Q: The target is a YCII-related domain-containing protein from Mucilaginibacter, possibly just one domain of it.

Target sequence: MTKYIILVREPDGRADRPTEEQQSTHRANWNKWFEKHGPTGNFLGGSALSLNGKIIKGPDAEVIDGIHKVGAEIVGGYLLIQAENMDKAVEMAREIPVFEVDGYLEVRELQVTG

Starting minibinder, 73 residues: SPNERTYYDEDGNEIVIDLFAEVRFGSFTLAAYRIKINGEYLYVLGPEEYDSDDDESKEEAFKYILKNVLGID

The two are predicted to dock like this:
């Protein structure tokens, strides 16, 4: 089994208020995903990320308030999974209801180091 | 772990409830829980009203799971 991080890339949508129908649908689709992939042990955890962050860079480890952005796009959350290979990891990720929000997923293999 | 609670039912069986993931949907957060009972695991979403920045909301979510998902007062 190889570990993968799934990065949720999206505009900041925190001010958006989904309708009750949208909330119910999104909740049901996420519940289906968790019920399928939780008991297998292949979902390892994940979280939405707040806008509260710091950037540390340069030879003096300078601390800069805020989060990294690519245009208006942020990393809004992540999931950690395991799968036999990238094709199987992508199968798991494609079932995530990301298209119900204005975002997309980036699936990256974790490098095993010693 | 601050995201884990241990409870016992009337028969003394151990129940471990772990906040396992959070997902954001606009202005709302959906919390996902892993529940271990008698060597088995359940995966459920927490209450619809949830504020990840409020400690009281987090505590109420564990109580919600205990009462409304597991039937334990």
């Amino acid at each position: 089994m190889t570990k993968y991080i799934i990065l949720v890339r999206e505009p900041d949508g925190r001010a958006d208020r989904p309708t009750e129908e949208q909330q119910s649908t999104h909740r049901a689709n996420w519940n289906k995903w968790f019920e399928k992939h939780g008991p297998t042990g292949n979902f390892l955890g994940g979280s939405a990320l707040s806008l509260n962050g710091k950037i540390i860079k340069g030879p003096d480890a300078e601390v800069i308030d805020g989060i990294h952005k690519v245009g208006a796009e942020i990393v809004g959350g992540y999931l950690l999974i395991q799968a036999e290979n990238m094709d199987k990891a992508v199968e798991m990720a494609r079932e995530i209801p990301v298209f119900e929000v204005d975002g997309y997923l980036e699936v990256r293999e974790l490098q095993v180091t010693g | 772990s601050p995201n884990e609670r241990t409870y016992y039912d009337e028969d003394g069986n151990e129940i471990v409830i772990d906040l396992f993931a959070e997902v954001r949907f606009g202005s709302f957060t959906l919390a996902a829980y892993r529940i271990k009972i008698n060597g088995e695991y359940l995966y459920v979403l927490g209450p619809e009203e949830y504020d990840s920045d409020d400690d009281e909301s987090k505590e109420e979510a564990f109580k919600y799971i205990l009462k409304n998902v597991l039937g334990i007062d």

Where does the binder sit?

A: Its strands lie against a target helix bearing H26, R27, W30 and F34, and its second strand pairs with the target backbone at A48. The site also includes the target loop from R14 to P18 and a patch around target F43. Every structure here is predicted, and every binding outcome is computed from those interfaces rather than measured.

Q: The first round makes two replacements in the binder, F20->D in strand 2 and S27->P in the following loop. What happens?

A: Predicted binding is greatly reduced relative to the parent, the best design so far. In the parent, binder F20 rests against target F43, and binder S27 hydrogen-bonds to the backbone of target D16. The variant cannot be placed reliably, so neither replacement can be singled out. The parent stays.

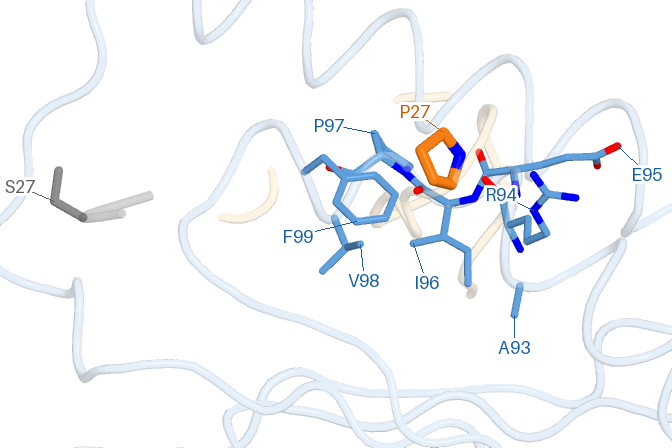
S27->P, laid onto the parent's pose near target residues A93 to F99, with the old side chain gray, the new one orange and the target's residues blue. Here and below, any dashes link polar atoms that lie close in one sampled model; the text goes by what most predictions agree on, which may be fewer bonds.

Q: What about F20->M alone?

A: Predicted binding is reduced. The methionine gains a backbone hydrogen bond with target G46 but loses the contact with target F43. That meeting of aromatic rings may be worth more than the new bond and some added packing elsewhere. The binder keeps F20.

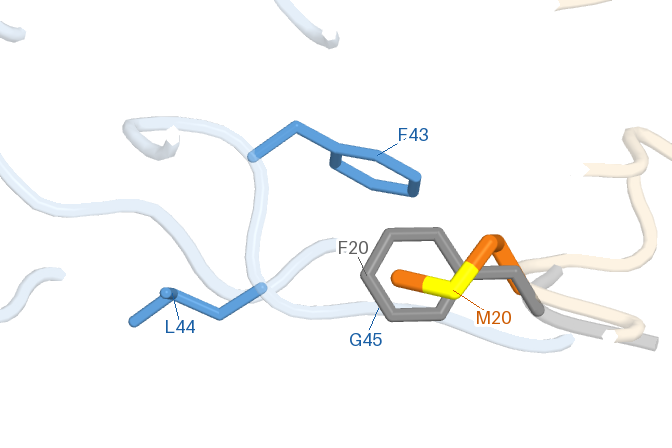
F20->M beside target F43, L44 and G45.

Q: And G26->A, in the loop between strands 2 and 3?

A: That sharply reduces predicted binding, and it is dropped. Binder G26 only grazes target G13, R14, D16 and P18, and the variant has no dependable placement. Glycine may allow a turn shape or a close approach that an added methyl group hinders.

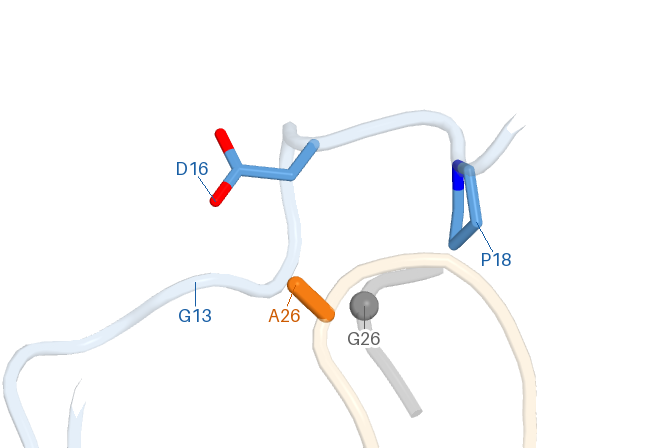
G26->A, laid onto the parent's pose near target G13, D16 and P18.

Q: How does F25->L, in strand 2, fare?

A: It reduces predicted binding, so the parent stands. The ring of binder F25 nestles among target P18, Q22, Q23, H26 and V101. Leucine is also hydrophobic but smaller, and may fill that pocket less well, though its position is too uncertain to tell.

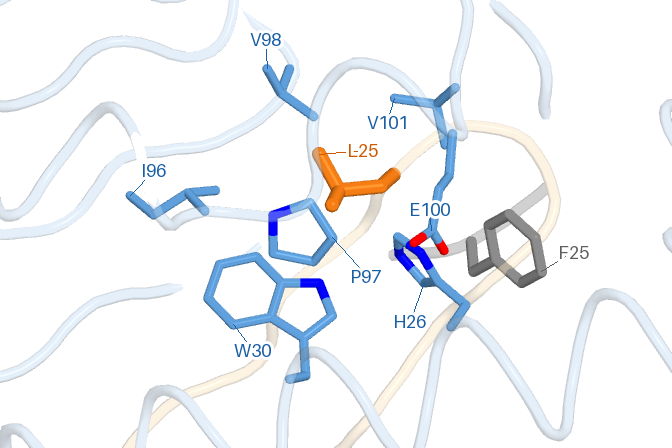
F25->L, laid onto the parent's pose near target H26, W30, E100 and V101.

Q: The next round combines F28->Y in strand 3 with Y41->I in strand 4. What is the result?

A: Predicted binding is improved, and both enter the parent. Binder Y28 keeps the old ring's contacts with target P18 and Q23. Binder I41 brushes target G38 and P39, where the tyrosine had no consistent contact, and binder Y64 gains a hydrogen bond to target R27. Either replacement could be responsible.

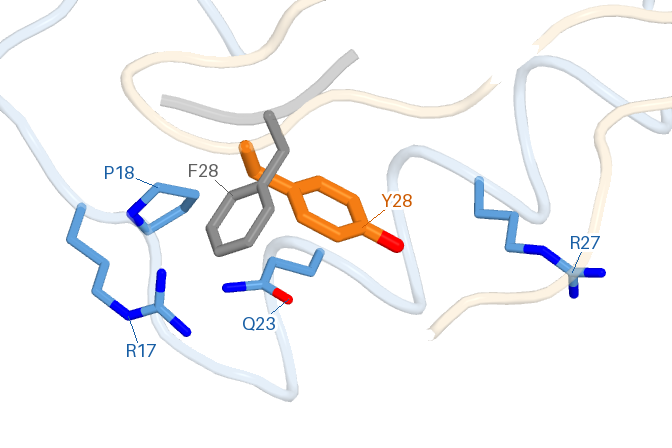
F28->Y with target R17, P18, Q23 and R27.

Q: What do A21->S and F25->Y in strand 2 do alongside S27->E?

A: Together they greatly reduce predicted binding, and none is kept. In the parent, binder A21 touches target S47, binder F25 fills its pocket, and binder S27 pairs with the backbone of target D16. All three become more polar, and the glutamate might be repelled by target D16, but without a trustworthy model of the complex the cause stays open.

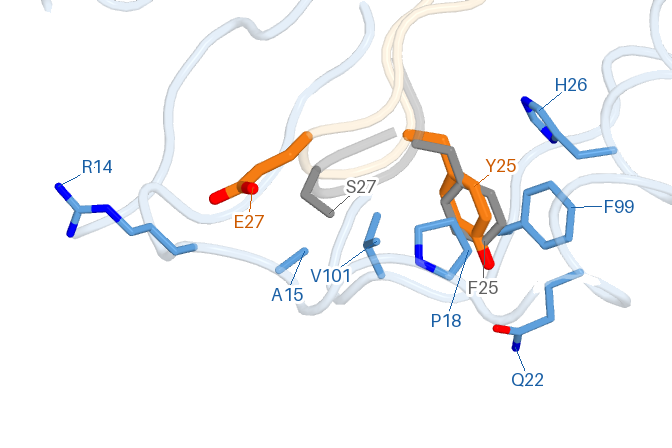
F25->Y and S27->E near target R14, P18, Q22, H26 and V101.

Q: And E48->S, in the loop after strand 4?

A: Predicted binding is much reduced, so the glutamate stays. Binder E48 lies against target R27, whereas the variant cannot be positioned with confidence. A short, neutral serine plausibly lacks the reach and negative charge that suit an arginine.

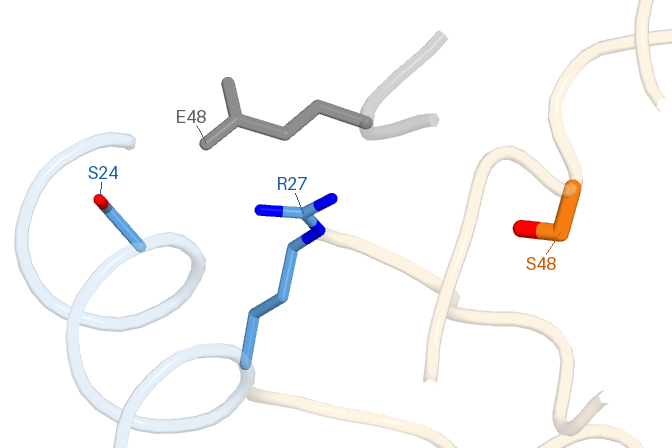
E48->S, laid onto the parent's pose near target S24 and R27.

Q: What follows from V23->F in strand 2, S27->D, and L45->Q in strand 4?

A: A large reduction in predicted binding, leaving the parent in place. Binder V23 and L45 both meet target W30, and the leucine also covers target R27, N31 and F34. Crowding by phenylalanine or a polar glutamine on this aromatic surface could hurt, as could an aspartate near target D16. No reliable placement emerges to distinguish these possibilities.

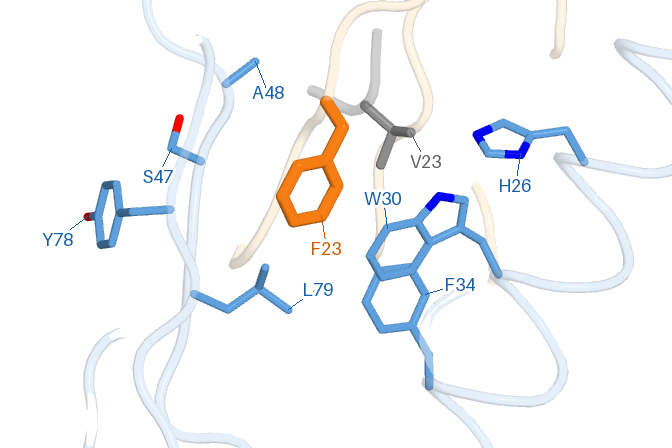
V23->F among target H26, W30, F34, S47 and A48.

Q: How about R24->D and F25->N in strand 2, with L30->W in strand 3?

A: Predicted binding is strongly reduced, and the set is discarded. Binder R24 lies along target R14 despite their like charges, and binder L30 leans on target R27. Reversing the charge looks attractive on paper, but this round also removes the pocket-filling ring and adds a bulky tryptophan. The new contacts are too uncertain to separate those effects.

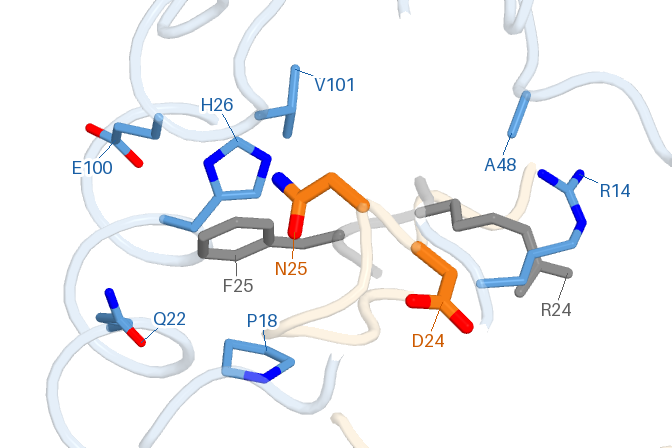
F25->N and R24->D, laid onto the parent's pose near target R14, P18, H26 and V101.

Q: What happens with A21->Y and L45->M?

A: The pair reduces predicted binding and is not carried forward. Binder Y21 reaches beyond target S47 to target F34, G46 and L79, while binder M45 keeps the leucine's contacts and adds a backbone hydrogen bond to target R27. However, binder E22 and Y64 lose their hydrogen bonds to target S47 and R27 respectively, and binder Y43 leaves target F43. The added bulk may unsettle the fit elsewhere.

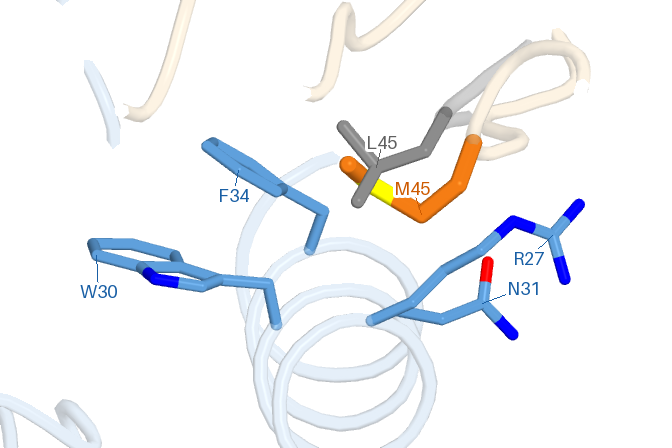
L45->M against target R27, W30, N31 and F34.

Q: And the charge reversal E40->K, in strand 4?

A: Predicted binding is improved, making this the new parent. Neither side chain has a consistent contact with the target. Binder E48 gains packing and a hydrogen bond with target S24, but the contacts do not explain how the lysine helps.

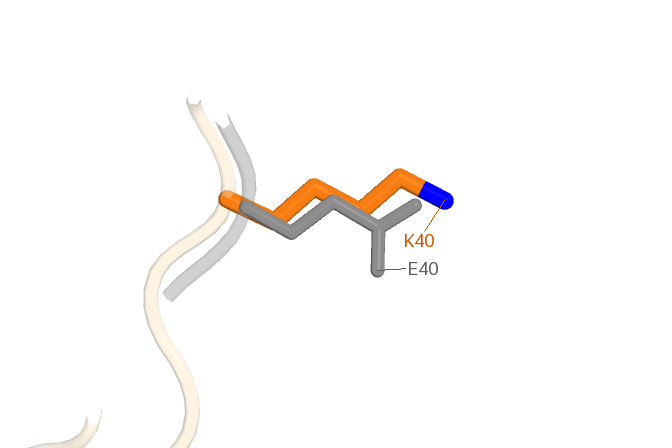
E40->K, with no target residue close enough to be drawn.

Q: What does F25->Y do together with S27->P?

A: This combination reduces predicted binding, so the parent holds. Binder Y25 stays in the pocket and hydrogen-bonds to the backbone of target Q22, but no longer packs against target E100. Binder P27 trades the serine's hydrogen bonds to target D16 for packing against target R14, D16 and P18. This round alone cannot apportion the loss.

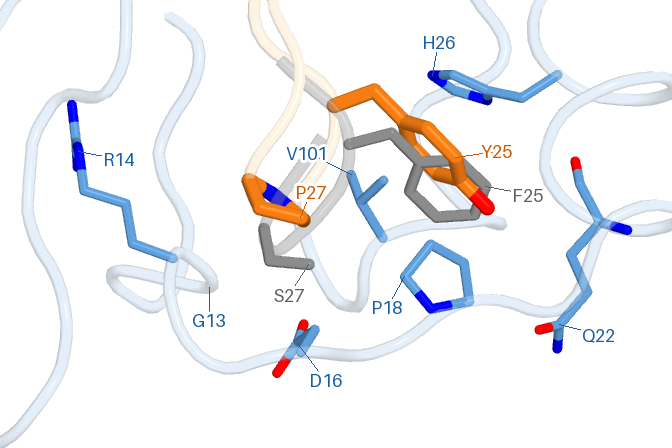
F25->Y and S27->P with target R14, D16, P18, Q22 and H26.

Q: What about A21->S with Y28->D?

A: Predicted binding is greatly reduced, and both are dropped. Binder S21 gains hydrogen bonds to target G46 and S47, and binder D28 gains one to target Q23. Yet where the ring covers target R17, P18 and Q23, the aspartate packs only against target P18. Binder G46 also loses its backbone bond to target R27. New hydrogen bonds apparently do not make up for the lost contacts.

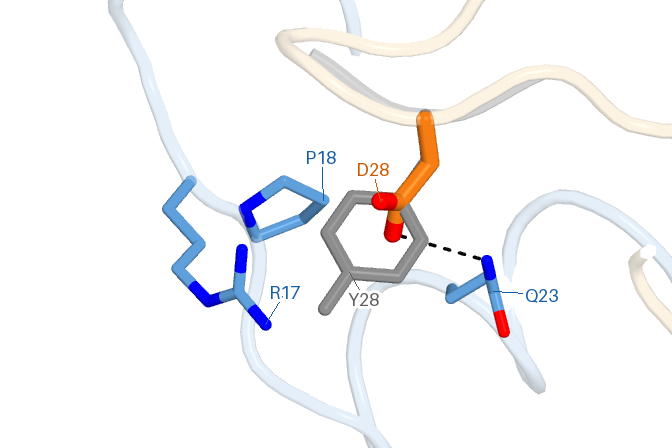
Y28->D beside target R17, P18 and Q23.

Q: And S27->P by itself?

A: It reduces predicted binding by a large margin, so serine stays. Proline has no backbone NH or hydroxyl to donate a hydrogen bond, and the bonds to target D16 give way to contacts with target R14 and P18. Strand 2 also shifts its contacts, with binder A21 leaving target S47 for target F43. That exchange seems costly in this parent. The milder loss when F25->Y accompanies it suggests that the cost depends on other residues.

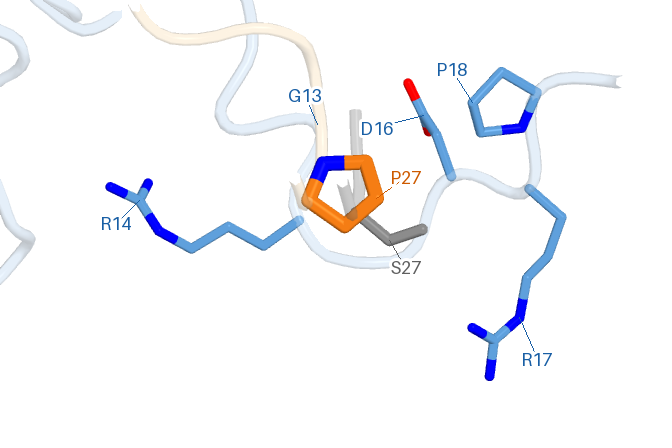
S27->P near target G13, R14, D16, R17 and P18.

Q: How do L42->F and L45->V, both in strand 4, turn out?

A: Predicted binding is sharply reduced, and the parent keeps both leucines. Binder L42 only skims target P39, and the phenylalanine finds no lasting contact. Binder V45 still meets target R27, W30, N31 and F34, but its neighbor, binder G46, loses its backbone hydrogen bond to target R27. Some packing is gained around target F34 and P39, while binder A21 and Y43 come away from target S47 and F43 respectively. Valine is shorter and branches next to the backbone, which may change how the strand sits, though either replacement could be responsible.

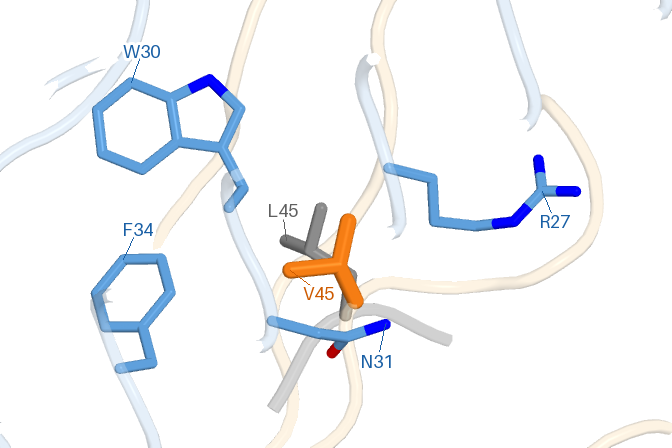
L45->V against target R27, W30, N31 and F34.

Q: What comes of S27->P combined with L30->Y in strand 3 and Y43->M in strand 4?

A: Predicted binding is improved, and all three pass into the parent. Binder P27 rests against target R14, D16 and P18, again without the serine's hydrogen bonds and with the same shift in strand 2's contacts. Binder Y30 keeps the contact with target R27, and binder M43 keeps those with target F34, G38 and F43.

Since proline alone fares poorly, one or both companions presumably turn the result around. A tyrosine ring can lie favorably along arginine, and flexible methionine may accommodate the shift, but the contacts do not settle this.

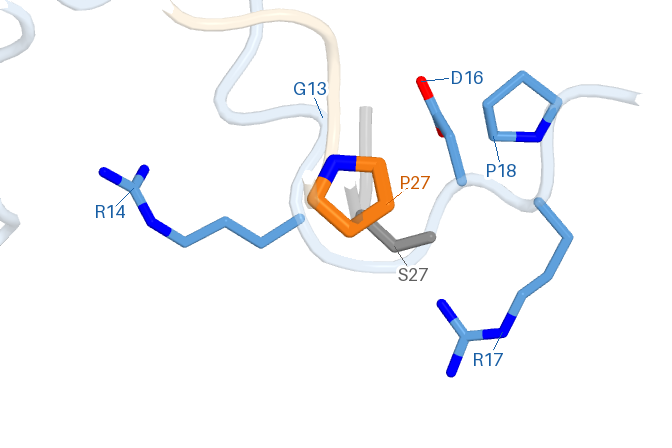
S27->P with target G13, R14, D16, R17 and P18.

Q: And E22->N in strand 2, with Y30->K in strand 3 and V44->I in strand 4?

A: These reduce predicted binding, and none is adopted. Binder E22 pairs backbone to backbone with target G46 and A48, whereas the asparagine instead hydrogen-bonds to target S47 and the backbone of target A48. Binder K30 puts a positive charge beside target R27 in place of the ring's packing. Binder position 44 hardly meets the target with either side chain, and binder P27 loses its packing against the target loop. Weaker strand pairing and charge repulsion are both plausible causes.

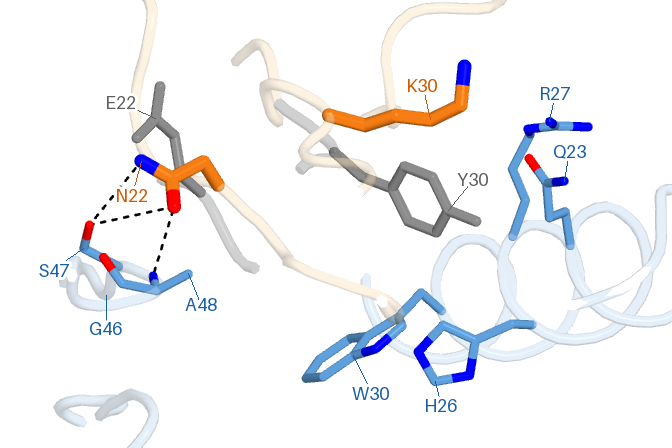
E22->N and Y30->K near target R27, W30, G46, S47 and A48.

Q: Which design comes out best overall?

A: The parent carrying F28->Y, Y41->I, E40->K, S27->P, L30->Y and Y43->M. Its predicted binding is greatly improved over the start, and its interface is modelled with confidence.

Final sequence: SPNERTYYDEDGNEIVIDLFAEVRFGPYTYAAYRIKINGKILMVLGPEEYDSDDDESKEEAFKYILKNVLGID

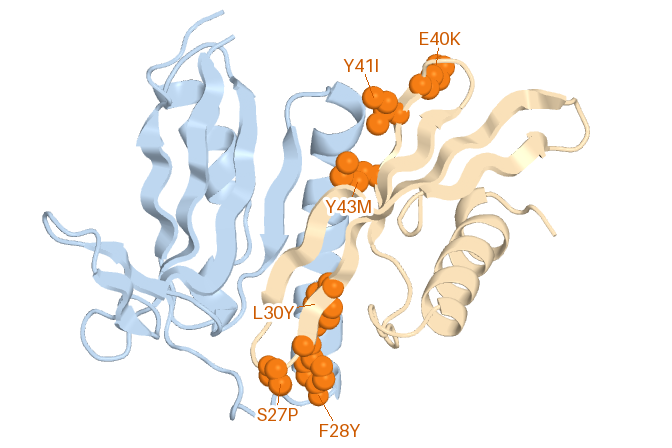
The whole final complex, with the target pale blue, the binder pale orange and the side chains that differ from the start as orange spheres.

Q: What does this target want from a binder?

A: The predictions favor a strand that pairs with target G46 and A48 through the backbone of binder E22, with aromatic rings on either side. Binder F20 meets target F43, binder F25 fills the pocket between target P18, H26 and V101, and binder Y28 covers target P18 and Q23. Hydrophobic side chains at binder V23, M43 and L45 suit the helix face around target W30 and F34. Target R27 is served by the ring of binder Y30, the backbone of binder G46 and a salt bridge from binder E48. In the binder's turn, glycine is preferred at 26, while proline at 27 comes out ahead only in the company of binder Y30 and M43.

They disfavor trading the binder's rings at 20 or 25 for aliphatic side chains, enlarging its G26, or cutting its E48 back to serine. Less certainly, since these come in combinations, they argue against bulk at binder 21 or 23, acids at 27 or 28, lysine at 30, and departures from leucine at 45.